An arginine on a loop, just beyond a helix rich in acidic residues, is the landmark of this site, and both chains of the starting antibody Fv reach it. The target is succinate dehydrogenase assembly factor 2 from Alloalcanivorax.

Target sequence: MTPPESLDIAEQKRRFHWQCRRGASEVEVVLNAYLERFFEVDDEQRRARFARLLECEDVDLLEWFTRRSEPEDPELRAFVAELLDRVAQKG

Starting Fv: VH: EVQLQQSGPELVKPGASVKMSCKASGYTFTDDSMHWNKQSHGKSLEWIGYIMTDLDLAGYNHKFKGKATLTVDKSSSTAYMDVRTLTSEDSAVYYCGREGPPGESYWGQGTTLTVSS VL: DVLMTQTPLSLPVSLGDQASISCRSSQTVLYKPGNNFLEWYLQKPGQSPKLLIYKASNRASGVPDRFSGSGSGTDFTLKISRVEAEDLGVYYCFQSLHKPWTFGGGTKLEIK

Here is the predicted structure of the unmutated complex.
């Protein structure tokens, strides 16, 4: 469930924290890293893309995060690629 | 050309630990996950786990949690597997494998581990 | 854990024969229509395994078209239309939907 846009960022973050709880521990680690490190400083468009990502199934998320496949949607594909680079602190 | 060069054979005593390596070349090491598999003599393969090389984040087969530890050194493009508290049941060939785009898979030549008293 | 059962365990053939290898999973490996998390590998004597088929029916890069995979859900088949000497070895199926990911027991393709 996507939090209403009228909530302040801190409350949105708390609600998204519940949505980051997943069956795959690696998926949770990546999602929580975004939420903790980037959610509050990113613009509204990036936060909306993260909300879309949270609605995806765990099998898809694991495939994308382990780089076994990519999202078909170009905007989500770009967001996931950026997310992984940012979480890795790009070498 | 993509290559995965694994460390040489190990002969070790029960109770010891061993750390084996898998050096990657011919592609960007951080673009793909690295998988590890075990093959006991005359038997099928067992999946041990993978490591997301960019994130230094591993996922394990529950049968190998606490037995195997997967790590990477990004600066040398090398993946490592540490196998601890060795018993004769750990004697096997261990393979690293790069999981690339769909339809692409590259495996190292294998590291033979022999645990003997 | 998902059990992958291969039959037969040994498949003796003459060169030029057709060969058929079966793999059955104890749970479905289908995720979304047409997306079976099922791979086939060939391990030739003295070599590491090499990918033949991914997603049940797609040939990996460089794999000849005499290899074909079929099936969905829990029952899968690898077929070789004309066996060549380079095809001899042990074939494994592998599922990557349910952790831990698991291999079948193998099918040895050998000259009779």
């Amino acid at each position: 469930m996507t939090p209403p846009e009228s909530l302040d960022i801190a409350e949105q973050k708390r609600r998204f924290h519940w949505q980051c709880r997943r069956g795959a521990s690696e998926v949770e680690v990546v999602l929580n890293a975004y939420l903790e490190r980037f959610f509050e400083v990113d613009d509204e468009q990036r936060r909306a893309r993260f909300a879309r990502l949270l609605e995806c199934e765990d099998v898809d998320l694991l495939e994308w995060f382990t780089r076994r496949s990519e999202p078909e949607d170009p905007e989500l594909r770009a967001f996931v690629a950026e997310l992984l680079d940012r979480v890795a602190q790009k070498g | 050309e993509v290559q995965l060069q694994q460390s040489g054979p190990e002969l070790v005593k029960p109770g010891a630990s061993v750390k084996m390596s898998c050096k990657a070349s011919g592609y960007t090491f951080t673009d793909d996950s690295m998988h590890w598999n075990k093959q006991s003599h005359g038997k099928s393969l067992e999946w041990i786990g993978y490591i997301m090389t960019d994130l230094d984040l591993a996922g394990y087969n529950h049968k190998f949690k606490g037995k195997a530890t997967l790590t990477v050194d990004k600066s040398s493009s090398t993946a490592y597997m540490d196998v601890r508290t060795l018993t004769s049941e750990d004697s096997a060939v261990y393979y690293c494998g790069r999981e690339g785009p769909p339809g692409e898979s590259y495996w190292g030549q294998g590291t033979t581990l022999t645990v003997s008293s | 854990d998902v059990l992958m059962t291969q039959t037969p365990l040994s498949l003796p053939v003459s060169l030029g024969d057709q060969a058929s290898i079966s793999c059955r999973s104890s749970q479905t490996v289908l995720y979304k229509p047409g997306n079976n998390f099922l791979e086939w590998y060939l391990q030739k004597p003295g070599q590491s395994p090499k990918l033949l088929i991914y997603k049940a029916s797609n040939r990996a890069s460089g794999v000849p078209d005499r290899f074909s995979g079929s099936g969905s859900g829990t029952d899968f088949t690898l077929k070789i239309s004309r066996v060549e000497a380079e095809d001899l070895g042990v074939y494994y199926c592998f599922q990557s939907l349910h952790k831990p990911w698991t291999f079948g027991g193998g099918t040895k393709l050998e000259i009779k």

That arginine is Arg68. Binder residues carry the prefix H: (heavy) or L: (light), target residues have none, and numbering runs sequentially along each chain. All structures here are predicted, and every verdict on binding is computed from them rather than measured. Each mutant is built on the best design so far, the working design, and compared with it.

## Mutant 1: H:A58R/L:Y31I

H:A58R/L:Y31I ranks far worse, and the model cannot place the Fv reliably. Beforehand, H:Ala58 in CDR-H2 only grazes Glu26, while L:Tyr31 in CDR-L1 lies against Glu57, Val59 and Asp60 and hydrogen-bonds to Asp60. Isoleucine cannot make that bond, though either substitution could be responsible.

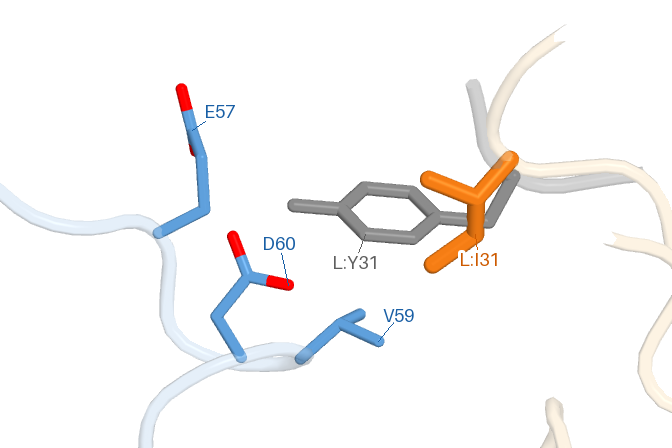
L:Y31I overlaid on the earlier pose near Glu57, Val59 and Asp60, with the old side chain gray, the new one orange and target residues blue. Each close-up shows one of several predicted models, with close polar atoms joined by dashes; the text goes by what most predictions agree on, which may be fewer bonds.

## Mutant 2: H:G59D/L:L97P

With H:G59D/L:L97P the modelled interface deteriorates sharply, leaving no trustworthy docking. H:Gly59 sits at the edge of Glu26, where an aspartate might be repelled. L:Leu97 in CDR-L3 covers Val59, and proline could both shorten that reach and distort the loop. The two effects cannot be separated.

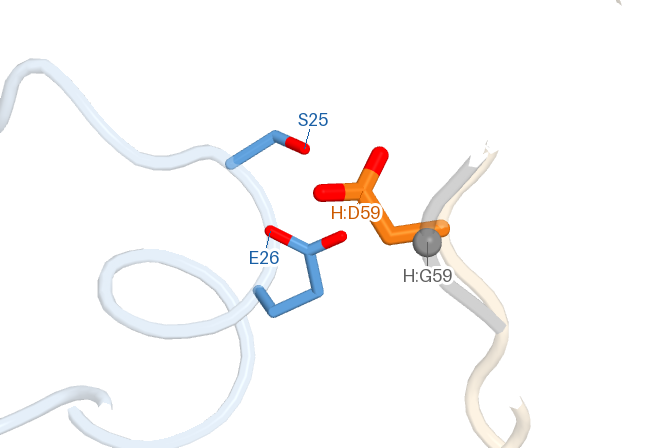
H:G59D overlaid on the earlier pose beside Ser25 and Glu26.

## Mutant 3: L:F37P

L:F37P also ranks far worse, with the binding mode unresolved. The original CDR-L1 phenylalanine rests against Val59 and Glu63. Proline removes that broad surface and constrains the backbone, either of which may explain the loss.

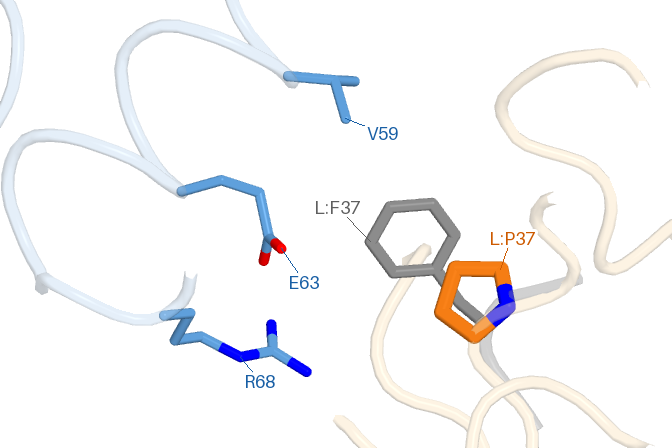
L:F37P overlaid on the earlier pose near Val59, Glu63 and Arg68.

## Mutant 4: H:D54K

H:D54K ranks better and becomes the working design. The CDR-H2 aspartate forms a salt bridge with Arg67, whereas lysine pairs with Asp85 and lays its chain along Leu84 and Ala88. The backbone of H:Asp31 also gains a hydrogen bond to Arg67. These gains apparently outweigh having lysine's positive charge close to Arg67.

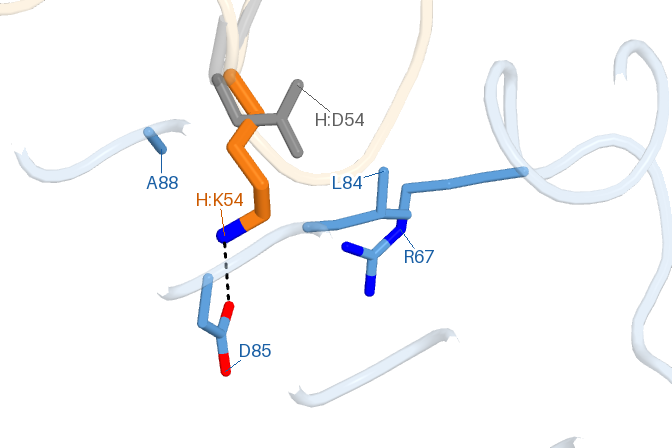
H:D54K with Arg67, Leu84, Asp85 and Ala88.

## Mutant 5: L:L97F

The modelled interface deteriorates badly with L:L97F, and no dependable pose emerges. Leucine fits against Val59, and phenylalanine is hydrophobic too, so the problem is plausibly the size or shape of the ring.

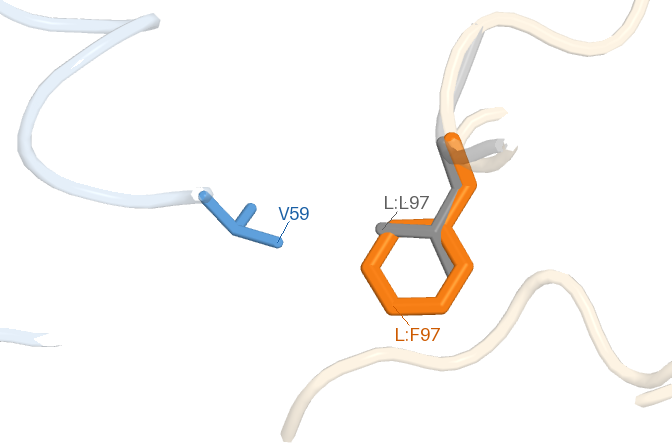
L:L97F overlaid on the earlier pose beside Val59.

## Mutant 6: L:W101E

L:W101E leaves the ranking about level and is not kept. The CDR-L3 tryptophan lies against Arg68, but glutamate finds no lasting partner, despite its complementary charge. Hydrogen bonds from H:Ser33 to the Thr66 backbone and from L:Ser96 to Arg68 disappear, while H:Asp31 trades its backbone bond to Arg67 for a salt bridge. The tryptophan seems dispensable here.

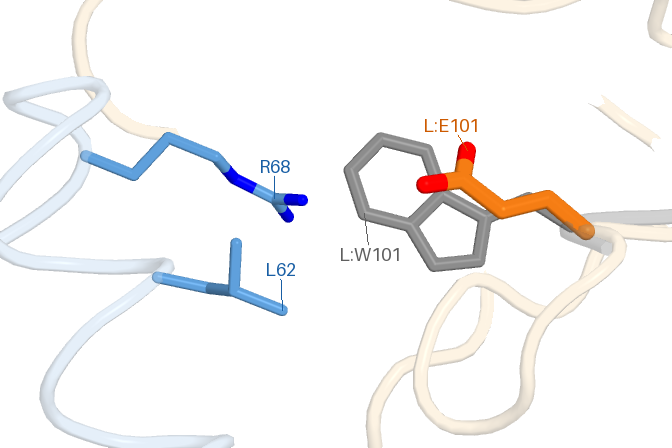
L:W101E with Leu62 and Arg68.

## Mutant 7: L:Y31T

On its own, L:Y31T ranks far worse, and the Fv's placement becomes uncertain. Threonine has a hydroxyl but is probably too short to reach Asp60 while covering Glu57 and Val59 as tyrosine does.

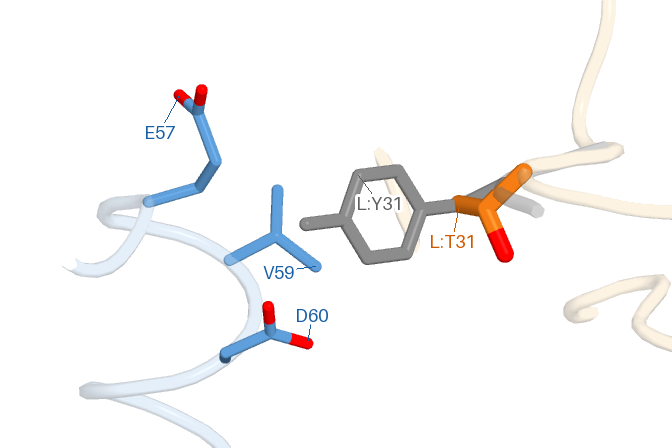
L:Y31T overlaid on the earlier pose near Glu57, Val59 and Asp60.

## Mutant 8: H:L57N/L:Y31H

There is little change in rank with H:L57N/L:Y31H, so the working design stays. Asparagine keeps the CDR-H2 leucine's contacts with Glu26 and Val29 and adds a hydrogen bond to the Glu26 backbone. Histidine still touches Glu57 and Val59 and bonds to Asp60, suggesting that another polar ring can stand in for tyrosine. Elsewhere, L:Lys55 gains a salt bridge to Glu63, and H:Ser33 loses its bond to Thr66.

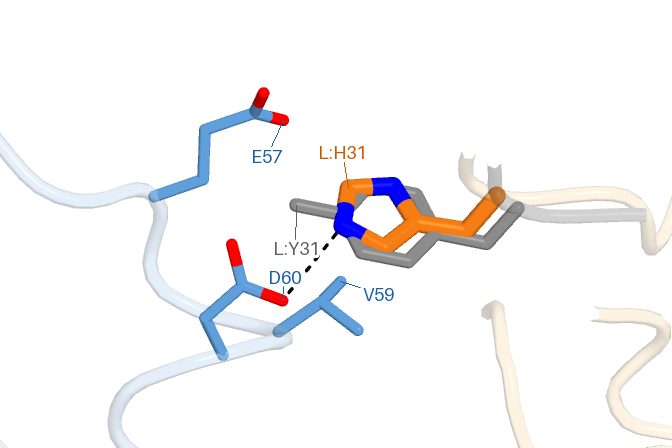
L:Y31H with Glu57, Val59 and Asp60.

## Mutant 9: H:D32Y

The modelled interface improves with H:D32Y, which is carried forward. The CDR-H1 aspartate has no persistent target contact, and tyrosine merely brushes Thr66 and Arg67, while H:Asp31 loses its backbone bond to Arg67. The contacts do not explain this gain.

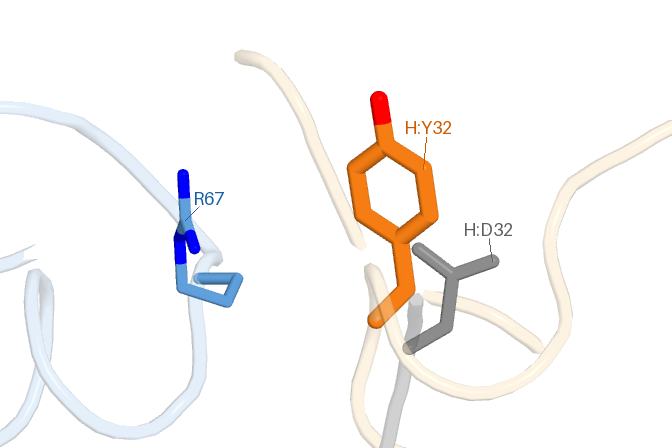
H:D32Y beside Arg67.

## Mutant 10: H:Y50M/L:Y31L

H:Y50M/L:Y31L falls far down the ranking, without a credible docked structure. H:Tyr50 in CDR-H2 normally hydrogen-bonds to Glu26 and leans against it and Thr66. Methionine cannot supply that bond, nor can leucine supply L:Tyr31's bond to Asp60, so both may contribute.

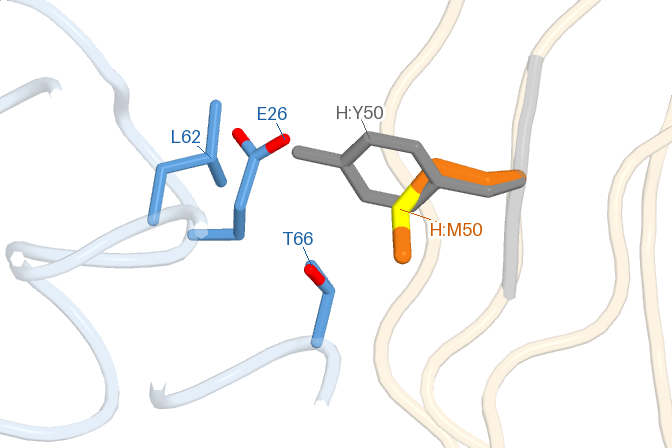
H:Y50M overlaid on the earlier pose near Glu26, Leu62 and Thr66.

## Mutant 11: H:E99D/L:F37W

H:E99D/L:F37W ranks worse. In CDR-H3, aspartate preserves glutamate's salt bridge with Arg68. The larger ring at L:37 keeps Glu63 but leaves Val59 for Arg68, while L:Trp101 loses Arg68 and H:Ser33 loses its bond to Thr66. Uncovering Val59 may be costly, but neither substitution is tested alone.

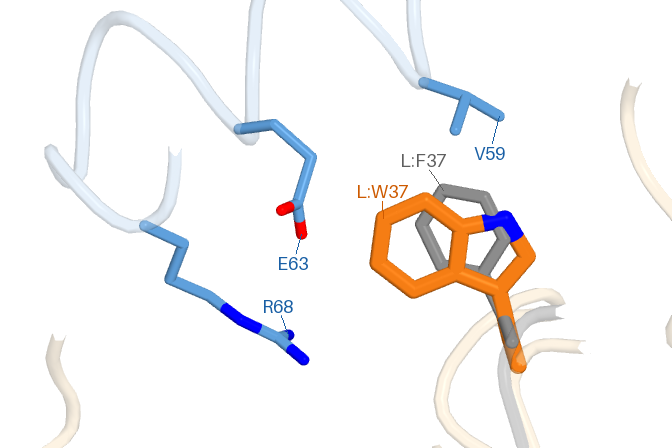
L:F37W with Val59, Glu63 and Arg68.

## Mutant 12: H:Y50D

H:Y50D makes the modelled interface deteriorate steeply. Tyrosine's hydrogen bond to Glu26 and its packing against Glu26 and Thr66 give way to a carboxylate close to Glu26. Repulsion likely compounds the loss of the ring, and a regained backbone bond from H:Asp31 to Arg67 does not compensate.

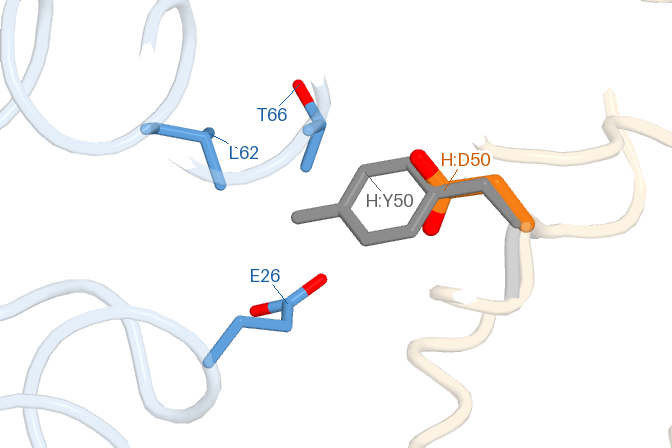
H:Y50D with Glu26, Leu62 and Thr66.

## Mutant 13: H:L57F/H:E99W

H:L57F/H:E99W ranks better, and both substitutions enter the working design. Phenylalanine keeps leucine's contacts with Glu26 and Val29 and extends to Ser25. Tryptophan gives up the salt bridge and lies against Arg68, which L:Trp101 no longer touches. Aromatic faces can pair well with arginine, but the credit belongs to the two substitutions jointly.

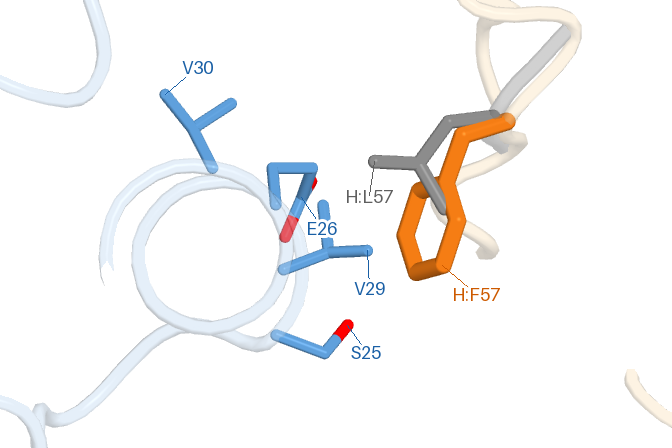
H:L57F with Ser25, Glu26, Val29 and Val30.

## Mutant 14: H:K54R

Conservative as it looks, H:K54R ranks worse. Arginine keeps lysine's salt bridge with Asp85, its contacts with Leu84 and Ala88, and its proximity to Arg67. However, neighboring H:Leu55 loses Ala88, so the bulkier tip may disturb the local fit.

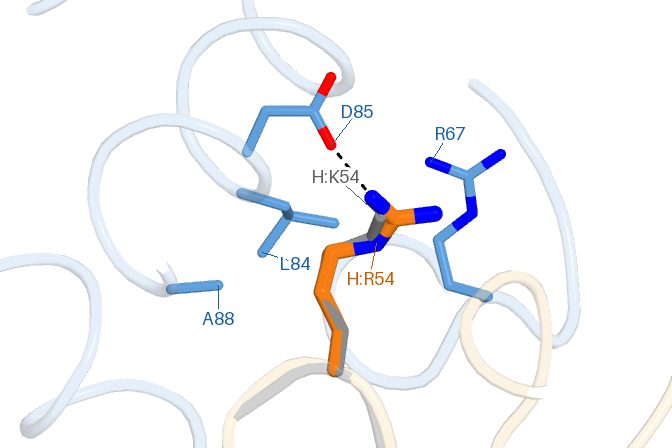
H:K54R with Arg67, Leu84, Asp85 and Ala88.

## Mutant 15: H:S33A/L:Y31R

The modelled interface deteriorates with H:S33A/L:Y31R. Alanine loses serine's hydrogen bond to the Thr66 backbone and hardly reaches that residue. Arginine replaces the tyrosine ring with salt bridges to Glu57 and Asp60 and still meets Val59. H:Met52 also loses Thr66, and L:Ser96 its bond to Arg68. The new charge pairs, and added heavy-chain contacts with Arg67 and Arg68, apparently fail to offset these losses.

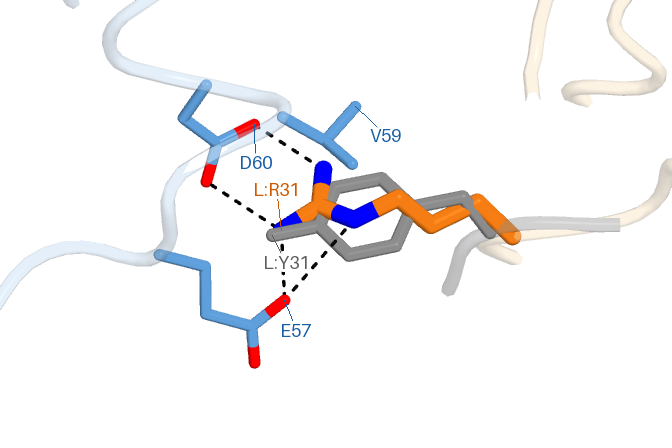
L:Y31R with Glu57, Val59 and Asp60.

## Mutant 16: L:Y31V/L:F37Q

L:Y31V/L:F37Q ranks far worse. Valine retains only Val59, abandoning Glu57 and Asp60. Glutamine still touches Val59 and hydrogen-bonds to Glu63, but L:Ser96 loses its bond to Arg68. Despite new heavy-chain contacts with Thr66 and Ser69, removing both CDR-L1 rings seems to cost too much.

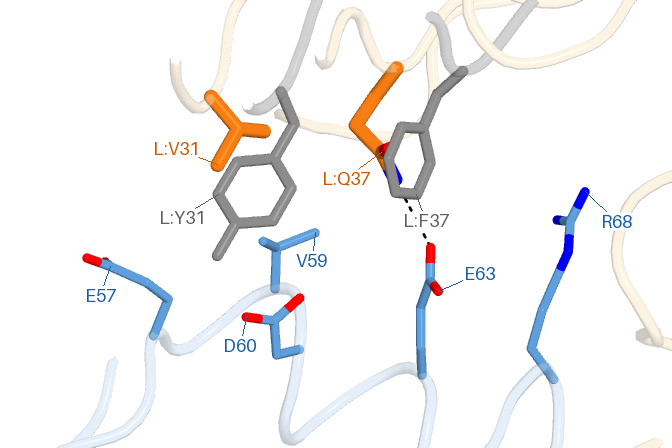
L:Y31V/L:F37Q with Glu57, Val59, Asp60, Glu63 and Arg68.

## What the predictions favor

The best design is mutant 13, carrying H:D32Y/H:D54K/H:L57F/H:E99W with the light chain unchanged. It ranks far better than the start, and its interface is predicted with confidence.

Final Fv: VH: EVQLQQSGPELVKPGASVKMSCKASGYTFTDYSMHWNKQSHGKSLEWIGYIMTKLDFAGYNHKFKGKATLTVDKSSSTAYMDVRTLTSEDSAVYYCGRWGPPGESYWGQGTTLTVSS VL: DVLMTQTPLSLPVSLGDQASISCRSSQTVLYKPGNNFLEWYLQKPGQSPKLLIYKASNRASGVPDRFSGSGSGTDFTLKISRVEAEDLGVYYCFQSLHKPWTFGGGTKLEIK

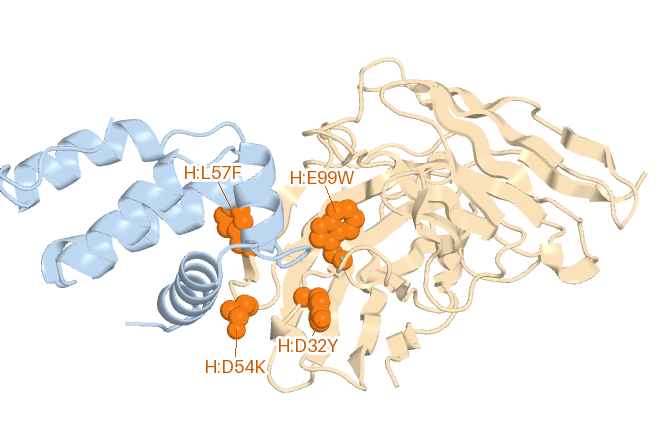
The final complex, with the target pale blue, the binder pale orange and the side chains that differ from the start as orange spheres.

Around Val59 and Asp60, the predictions favor a ring that can hydrogen-bond at L:31 (tyrosine, or possibly histidine), phenylalanine at L:37 and leucine at L:97. L:Lys32 adds a salt bridge to Asp60. At Glu26, they favor H:Tyr50 as a hydrogen-bond donor, with L:Lys99 supplying the opposite charge. Toward Leu84, Asp85 and Ala88, lysine at H:54 is preferred to aspartate or arginine, alongside H:Leu55 on Val87 and Ala88.

In the final model, Arg68 meets H:Trp99, a salt bridge from L:Glu39 and a hydrogen bond from L:Ser96, while H:Ser33 holds the Thr66 backbone. H:Trp99 and H:Phe57, which covers Ser25, Glu26 and Val29, are supported only as a pair. H:Tyr32 helps the ranking for reasons that remain unclear.

The models argue against short or aliphatic side chains at L:31, proline at L:37, phenylalanine at L:97 and an acid at H:50 facing Glu26. Extra salt bridges are no guarantee of better predicted binding, so judge each charge together with the packing it keeps or disturbs.